The target is a putative uroporphyrin-III C-methyltransferase from Hyphomicrobium: MATKSVQRQASIGLKRVYDPPSADDGMRVLVDRLWPRGLSKDAAKVDVWMKEAAPSAELRKWFHHEPERWNEFKHRYRQELAANVDAVEYLRELAKSKPLTLLFAAHDTEHNNAVVLLDFLQHGHAPRPQTSPAQAR

The starting binder is a nanobody, numbered sequentially along its chain: EVQLVESGGGLVQTGGSLRLSCTASGSISSFLGLGWYRQVPGTQYELVAGIASSGKTYYEDSVKGRFTISRDNAKNTLYLQMNSLKPEDTGMYYCAGFSRDEDGLSWGQGTQVTVSS

The predicted pose of the binder on its target:
Amino acid sequence: MATKSVQRQASIGLKRVYDPPSADDGMRVLVDRLWPRGLSKDAAKVDVWMKEAAPSAELRKWFHHEPERWNEFKHRYRQELAANVDAVEYLRELAKSKPLTLLFAAHDTEHNNAVVLLDFLQHGHAPRPQTSPAQAR
Amino acid sequence: EVQLVESGGGLVQTGGSLRLSCTASGSISSFLGLGWYRQVPGTQYELVAGIASSGKTYYEDSVKGRFTISRDNAKNTLYLQMNSLKPEDTGMYYCAGFSRDEDGLSWGQGTQVTVSS
Repeated sequence: MATKSVQRQASIGLKRVYDPPSADDGMRVLVDRLWPRGLSKDAAKVDVWMKEAAPSAELRKWFHHEPERWNEFKHRYRQELAANVDAVEYLRELAKSKPLTLLFAAHDTEHNNAVVLLDFLQHGHAPRPQTSPAQAR
Repeated sequence: EVQLVESGGGLVQTGGSLRLSCTASGSISSFLGLGWYRQVPGTQYELVAGIASSGKTYYEDSVKGRFTISRDNAKNTLYLQMNSLKPEDTGMYYCAGFSRDEDGLSWGQGTQVTVSS
């Protein structure tokens, strides 16, 4: 261990579920609520389908991949993740000693739910504002 | 290679209970995560309940409060207690685990659960 054994930073990556699987992917976790169209389970090589880690159906439909809604989508999805402690902690536990790749179906590789989830797993935790959360609006 | 064998499936009435068991041929404690997956007819299989090596559990929303995952390392057995069963719970249930030393999941053969109305 280079610095701290407790701070092991297992690789967590992103990949479109339609891109070819690789041995370097490690644990392959699908984080969309809907199964990818036209892709069999054998071809997808999905190890874990965690629909509950995906954005709520309400949030997904509101976002509808509209670019002007991206910043608000990130904010609202992070709030959902902060309230979903069980799913987040489970994923972090699985990633501790083996690579984990978050899979998503969206065409936009930079503005999708998996990008937000990756950042939350690596850097985020429940928001801890120094003041009341009701005033942070 | 660790083999996983499920048991405990069967036919049960709505509102009933079943307890699934999954016995490992090797040490179950070597898995980073263990879980129960199900394939409901017409769907892909999905993680229903998971338990990490730390004991941290995860449940799909549709089963929270009804299903309980647990393990007994001394018996090399993973359990799924399923209460208040509904016809929507009908499907093939698989035990699976992800180890530090192997690529992909180790899967069992599955056990059928059928919930009649």

All structures and binding outcomes described here are computed, not measured.

With alanine in place of Phe98, the binder is predicted to end up binding worse. In the starting design, this CDR3 ring rests against the target's Met27 and Lys98. The alanine variant cannot be placed reliably on the target, plausibly because a methyl group leaves that nonpolar contact unfilled. The starting design is kept.

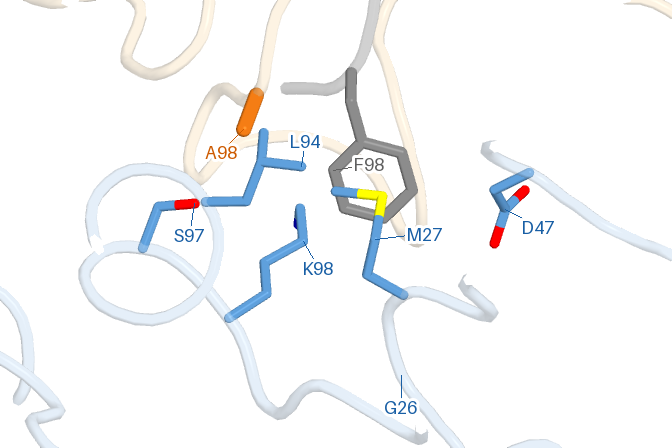
Alanine in place of binder Phe98 near target Met27 and Lys98, with the old side chain gray, the new one orange and target residues blue. Only one of the repeated predictions is pictured each time, with dashes for its possible hydrogen bonds; the description keeps to bonds found in a majority of the models.

Threonine in place of Ala52, together with valine in place of Lys56 in the binder, is expected to raise affinity for the target. Both lie in CDR2. Threonine keeps alanine's contacts with the target's Tyr90 and Glu93. Valine gives up lysine's salt bridge to target Asp86, stays against Glu89 and adds Glu93. Compact, branched side chains may fit this helix well, although neither replacement is tested alone. Both are carried forward.

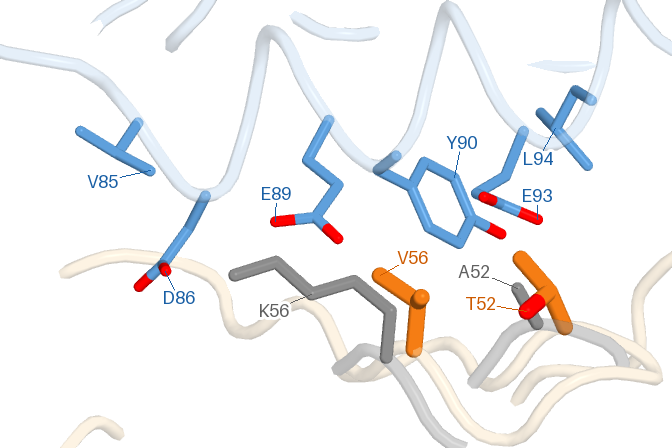
Threonine in place of binder Ala52 and valine in place of Lys56, beside target Asp86, Glu89, Tyr90 and Glu93.

Tryptophan in place of Tyr58 is predicted to be binding-neutral. The CDR2 tyrosine lies against the target's Met50, Glu52, Ala87 and Tyr90, and tryptophan covers the same patch while also reaching Asp86. There seems to be room for the larger ring but little benefit, and it is not adopted.

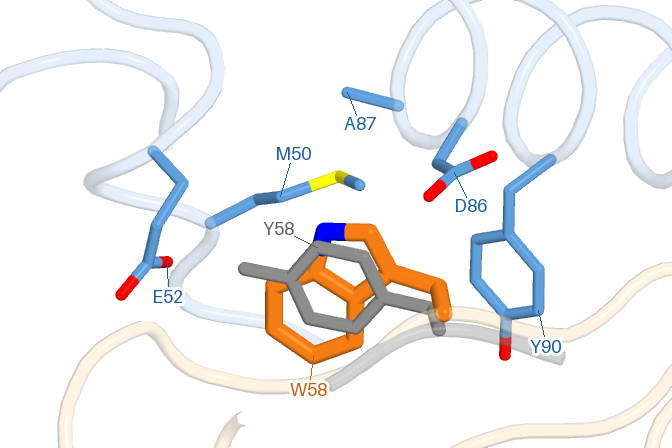
Tryptophan in place of binder Tyr58, with target Met50, Glu52, Asp86, Ala87 and Tyr90.

As for histidine in place of Tyr58 with asparagine in place of Asp103, the binder ends up with better predicted binding. Histidine retains the target's Met50, Glu52 and Tyr90 but loses Ala87. In CDR3, the aspartate only grazes target Ala23 and Lys98, whereas asparagine, whose amide can act as a donor, hydrogen-bonds to the Ala23 backbone. The backbone of binder Asp61 also gains a hydrogen bond to target Glu52. These bonds may explain the gain, which belongs to the pair, and this becomes the best design so far.

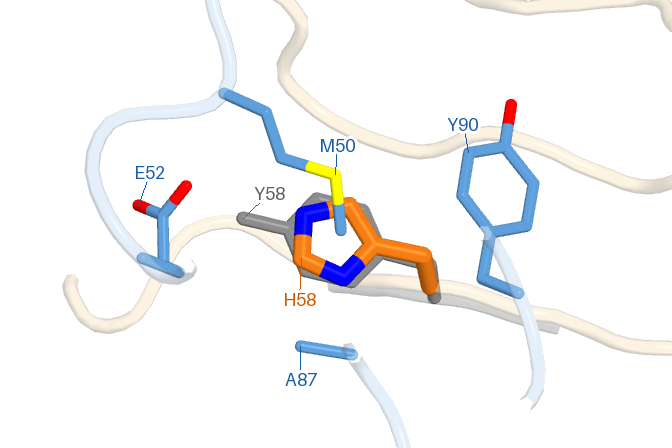
Histidine in place of binder Tyr58, with target Met50, Glu52, Ala87 and Tyr90.

Lysine in place of His58 with asparagine in place of Phe98 is a large predicted loss for binding. The design removes the ring against the target's Met50, Glu52 and Tyr90 and the ring against its Met27 and Asp47, and no dependable binding arrangement emerges. The polar substitutes probably cannot reproduce this flat packing, and neither is kept.

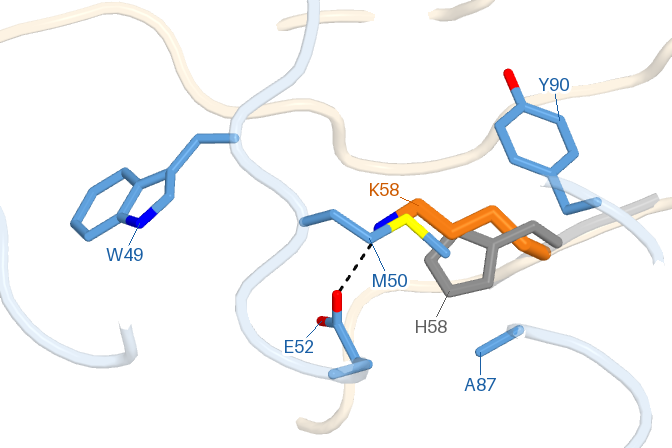
Lysine in place of binder His58, near target Met50, Glu52 and Tyr90.

Glutamate in place of Leu32 with phenylalanine in place of Gly50 in the binder is expected to lower affinity sharply. The CDR1 leucine leans on the target's Ser97 and Lys98, while the CDR2 glycine just brushes target Tyr90. The variant's position on the target is uncertain, so lost nonpolar contact and crowding by the new ring are only possible causes. The pair is discarded.

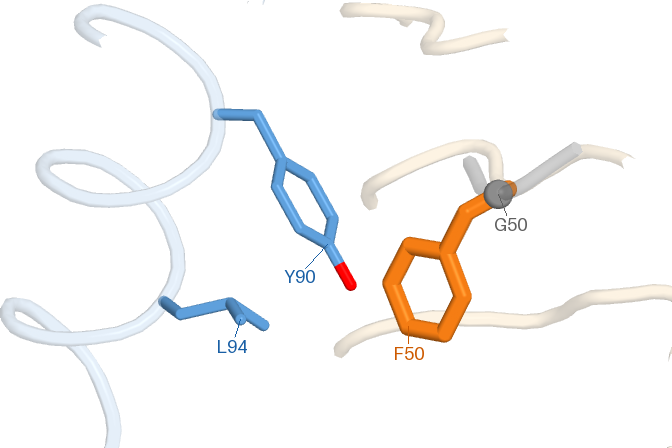
Phenylalanine in place of binder Gly50, near target Tyr90 and Leu94.

With lysine in place of both Thr57 and Asn103, the binder is predicted to end up binding worse. Its CDR2 position 57 stays marginal, skimming target Asp86 but no longer Tyr90. Lys103 loses asparagine's hydrogen bond to the target's Ala23 backbone and makes only glancing contacts, and binder Asp61 stops packing against target Glu52. These losses may account for the result, and the best design so far stands.

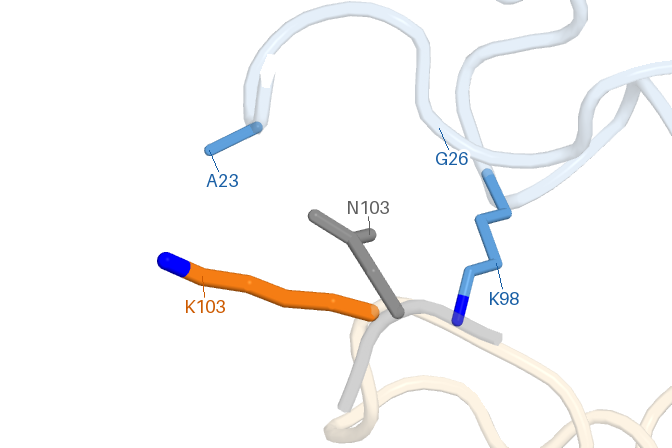
Lysine in place of binder Asn103, with target Ala23, Gly26 and Lys98.

Asparagine in place of Thr52 with glutamine in place of Asn103 in the binder is expected to lower affinity greatly. Beforehand, threonine sits against the target's Tyr90, Glu93 and Leu94, and binder Asn103 bonds to the backbone of target Ala23. The variant yields no trustworthy complex and is dropped. An amide may suit the helix poorly, or glutamine may be too long for the backbone bond.

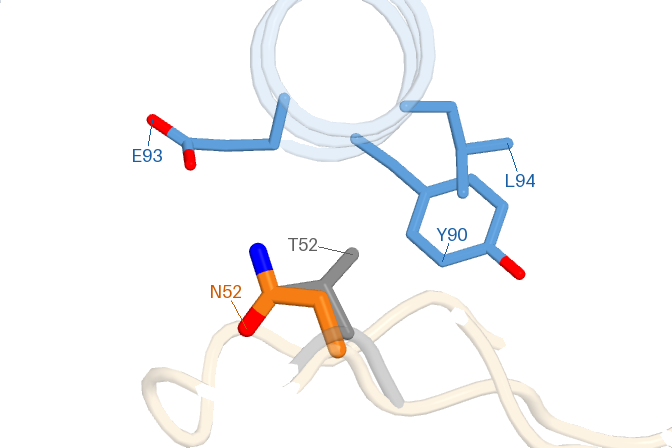
Asparagine in place of binder Thr52, laid onto the earlier design's pose beside target Tyr90, Glu93 and Leu94.

Tyrosine in place of Leu105 is a large loss for computed binding. This CDR3 leucine rests on the target's Asp47, and the replacement alone leaves the binder without a well-defined placement. The longer, rigid ring may not fit the available space, and leucine stays.

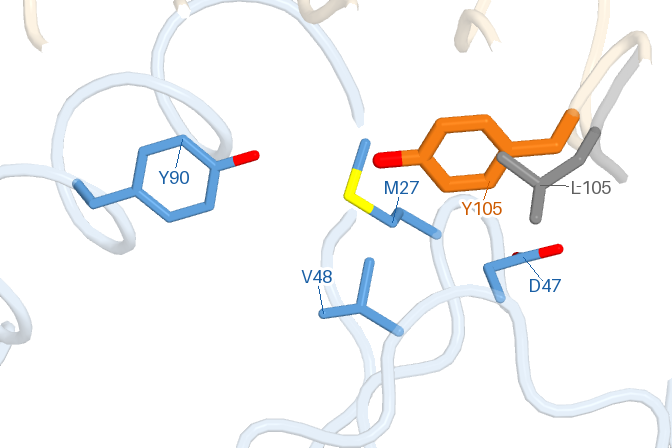
Tyrosine in place of binder Leu105, near target Met27, Asp47 and Val48.

As for tryptophan in place of Phe98 with valine in place of Leu105, the binder ends up with worse predicted binding. Phenylalanine contacts the target's Met27 and Asp47, while tryptophan keeps Met27, adds Val48 and hydrogen-bonds to the Asp47 backbone. Valine touches target Asp47 as leucine does. The contacts do not explain the decline, and neither replacement is retained.

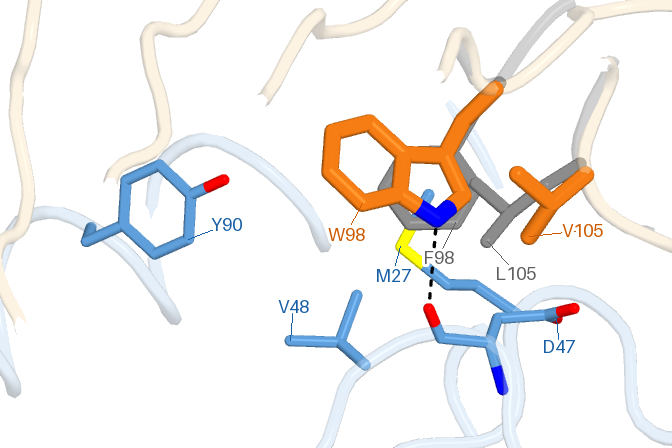
Tryptophan in place of binder Phe98 and valine in place of Leu105, with target Met27, Asp47 and Val48.

Proline in place of Tyr59 with tryptophan in place of Phe98 in the binder is expected to lower affinity severely. The CDR2 tyrosine scarcely meets the target's Glu52, whereas the phenylalanine lies against its Met27 and Asp47. No reliable new contacts can be assigned. Proline may distort the backbone next to binder His58, but its effect cannot be separated from tryptophan's, and both are set aside.

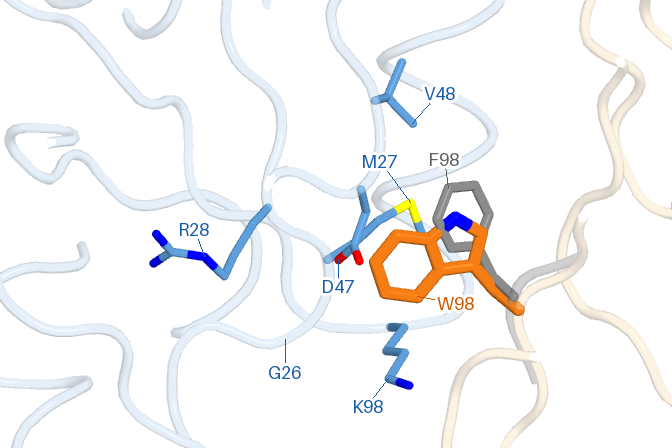
Tryptophan in place of binder Phe98, laid onto the earlier design's pose near target Met27, Asp47, Val48 and Lys98.

Asparagine in place of Ser54 is modelled as binding-neutral. Either CDR2 side chain hydrogen-bonds to the target's Glu93, and asparagine's extra packing there appears to add little. The best design so far keeps serine.

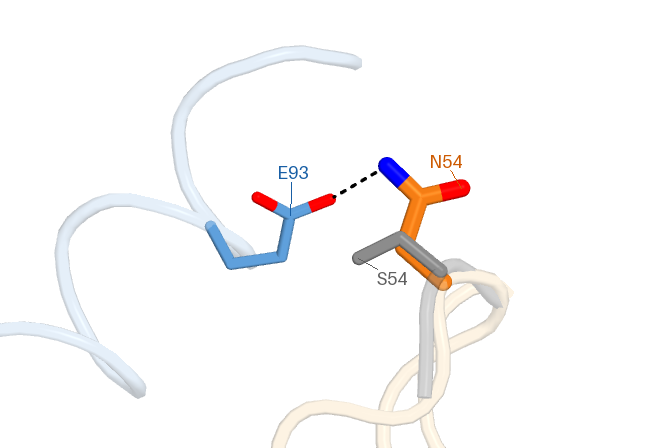
Asparagine in place of binder Ser54, beside target Glu93.

With asparagine in place of Tyr59, the binder is predicted to end up binding worse. Both residues make only faint contact with the target's Glu52, so the interface offers no explanation. Tyrosine, which is retained, may instead support the nanobody's own structure.

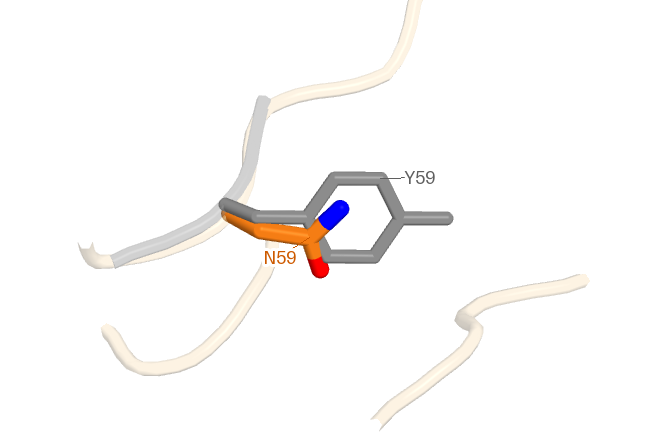
Asparagine in place of binder Tyr59, with no target residue close enough to be drawn.

Histidine in place of Gly33 in the binder is expected to raise affinity for the target. This CDR1 glycine has no consistent contact, whereas histidine settles against the target's Met27, Val48, Tyr90 and Leu94 and hydrogen-bonds to Tyr90. The ring appears to fill a largely nonpolar hollow while offering the tyrosine a polar partner. New hydrogen bonds also join binder Gln44 to the target's Lys41 backbone, the backbone of binder Ile51 to target Tyr90, and binder His58 to target Glu52. This becomes the best design so far.

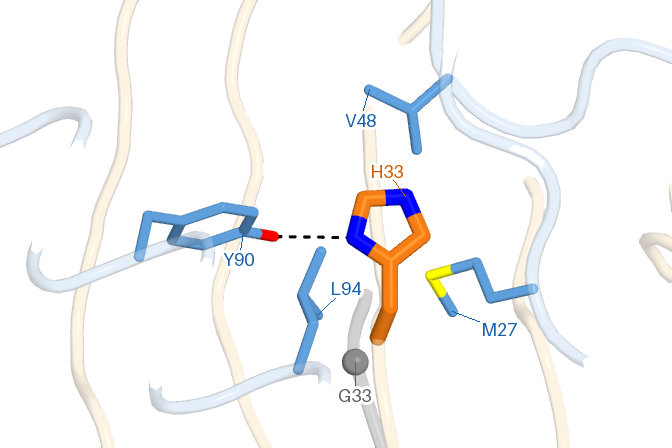
Histidine in place of binder Gly33, with target Met27, Val48, Tyr90 and Leu94.

Alanine in place of His33 with aspartate in place of Asn103 is a predicted loss for binding. Alanine hardly reaches the target's Tyr90 and Leu94, forfeiting histidine's packing and hydrogen bond. Aspartate loses the bonds that asparagine now makes to target Ala23 and Lys98. The backbones of binder Ile51 and Arg100 also lose their bonds to target Tyr90 and Lys98, respectively. Either replacement could contribute, and neither is carried forward.

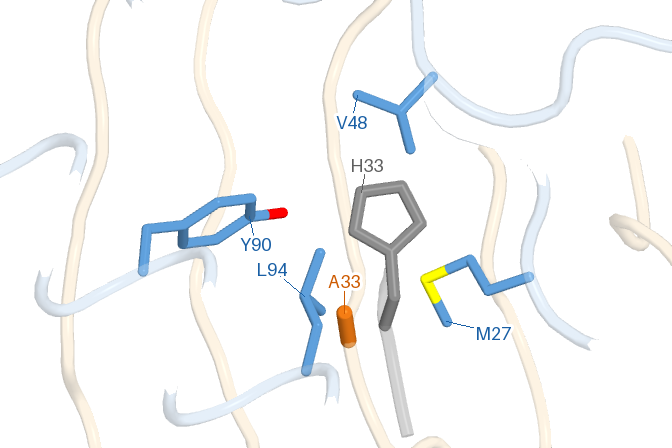
Alanine in place of binder His33, with target Met27, Val48, Tyr90 and Leu94.

As for arginine in place of Ser53, the binder ends up with far worse predicted binding. Neither CDR2 residue contacts the target steadily. Elsewhere, however, binder Leu32 parts from target Ser97, binder His33 parts from target Val48, and binder Gln44 loses its bond to the target's Lys41 backbone. The bulky, charged side chain may act indirectly by shifting the loops, and serine stays.

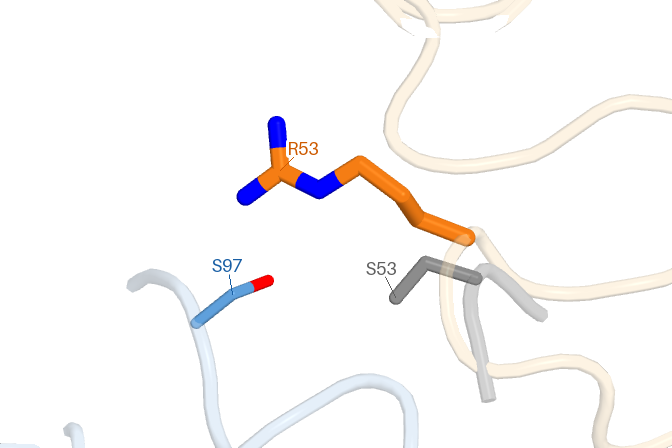
Arginine in place of binder Ser53, with target Ser97.

The best design overall carries the new residues His33, Thr52, Val56, His58 and Asn103. It is predicted to bind far better than the starting nanobody, and its interface is modelled with confidence.

Its sequence is: EVQLVESGGGLVQTGGSLRLSCTASGSISSFLHLGWYRQVPGTQYELVAGITSSGVTHYEDSVKGRFTISRDNAKNTLYLQMNSLKPEDTGMYYCAGFSRDENGLSWGQGTQVTVSS

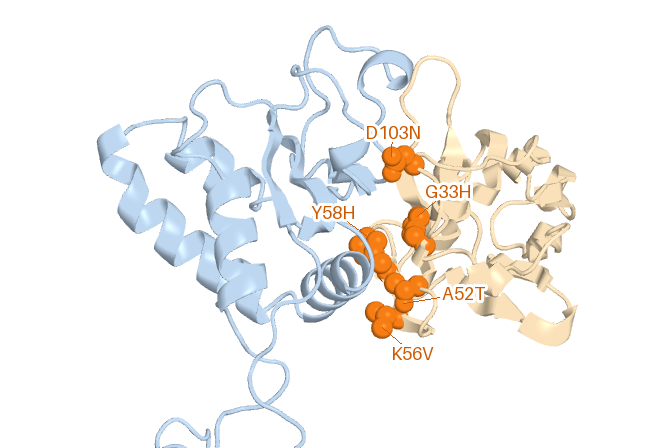
The whole final complex, with the target pale blue, the binder pale orange and side chains that differ from the start as orange spheres.

Against this target, the predictions favor a binder that covers the surface around target Met27, Val48, Tyr90 and Leu94. Histidine at binder position 33, combining ring packing with a hydrogen bond, is the only gain traced to a single replacement. Nearby, the binder's Phe98 and Leu105 supply nonpolar contact, and every design that alters either fares worse. A ring is favored at binder position 58, against target Met50 and Glu52. Compact, branched residues at 52 and 56 along the target's helix are favored too, as is asparagine at 103 for the backbone of target Ala23, although these preferences rest on paired replacements. Binder position 54 accepts serine or asparagine as a partner for target Glu93. Framework contacts, including salt bridges from binder Glu46 and Glu60 to target Lys51, persist but are untested.

In the binder, the predictions argue against alanine at 98, tyrosine at 105, asparagine at 59 and arginine at 53, even though the last two positions have little or no target contact. Less certainly, because they appear only in pairs, they also disfavor charge at 32, 57, 58 or 103, bulk at 50, an amide at 52 and proline at 59.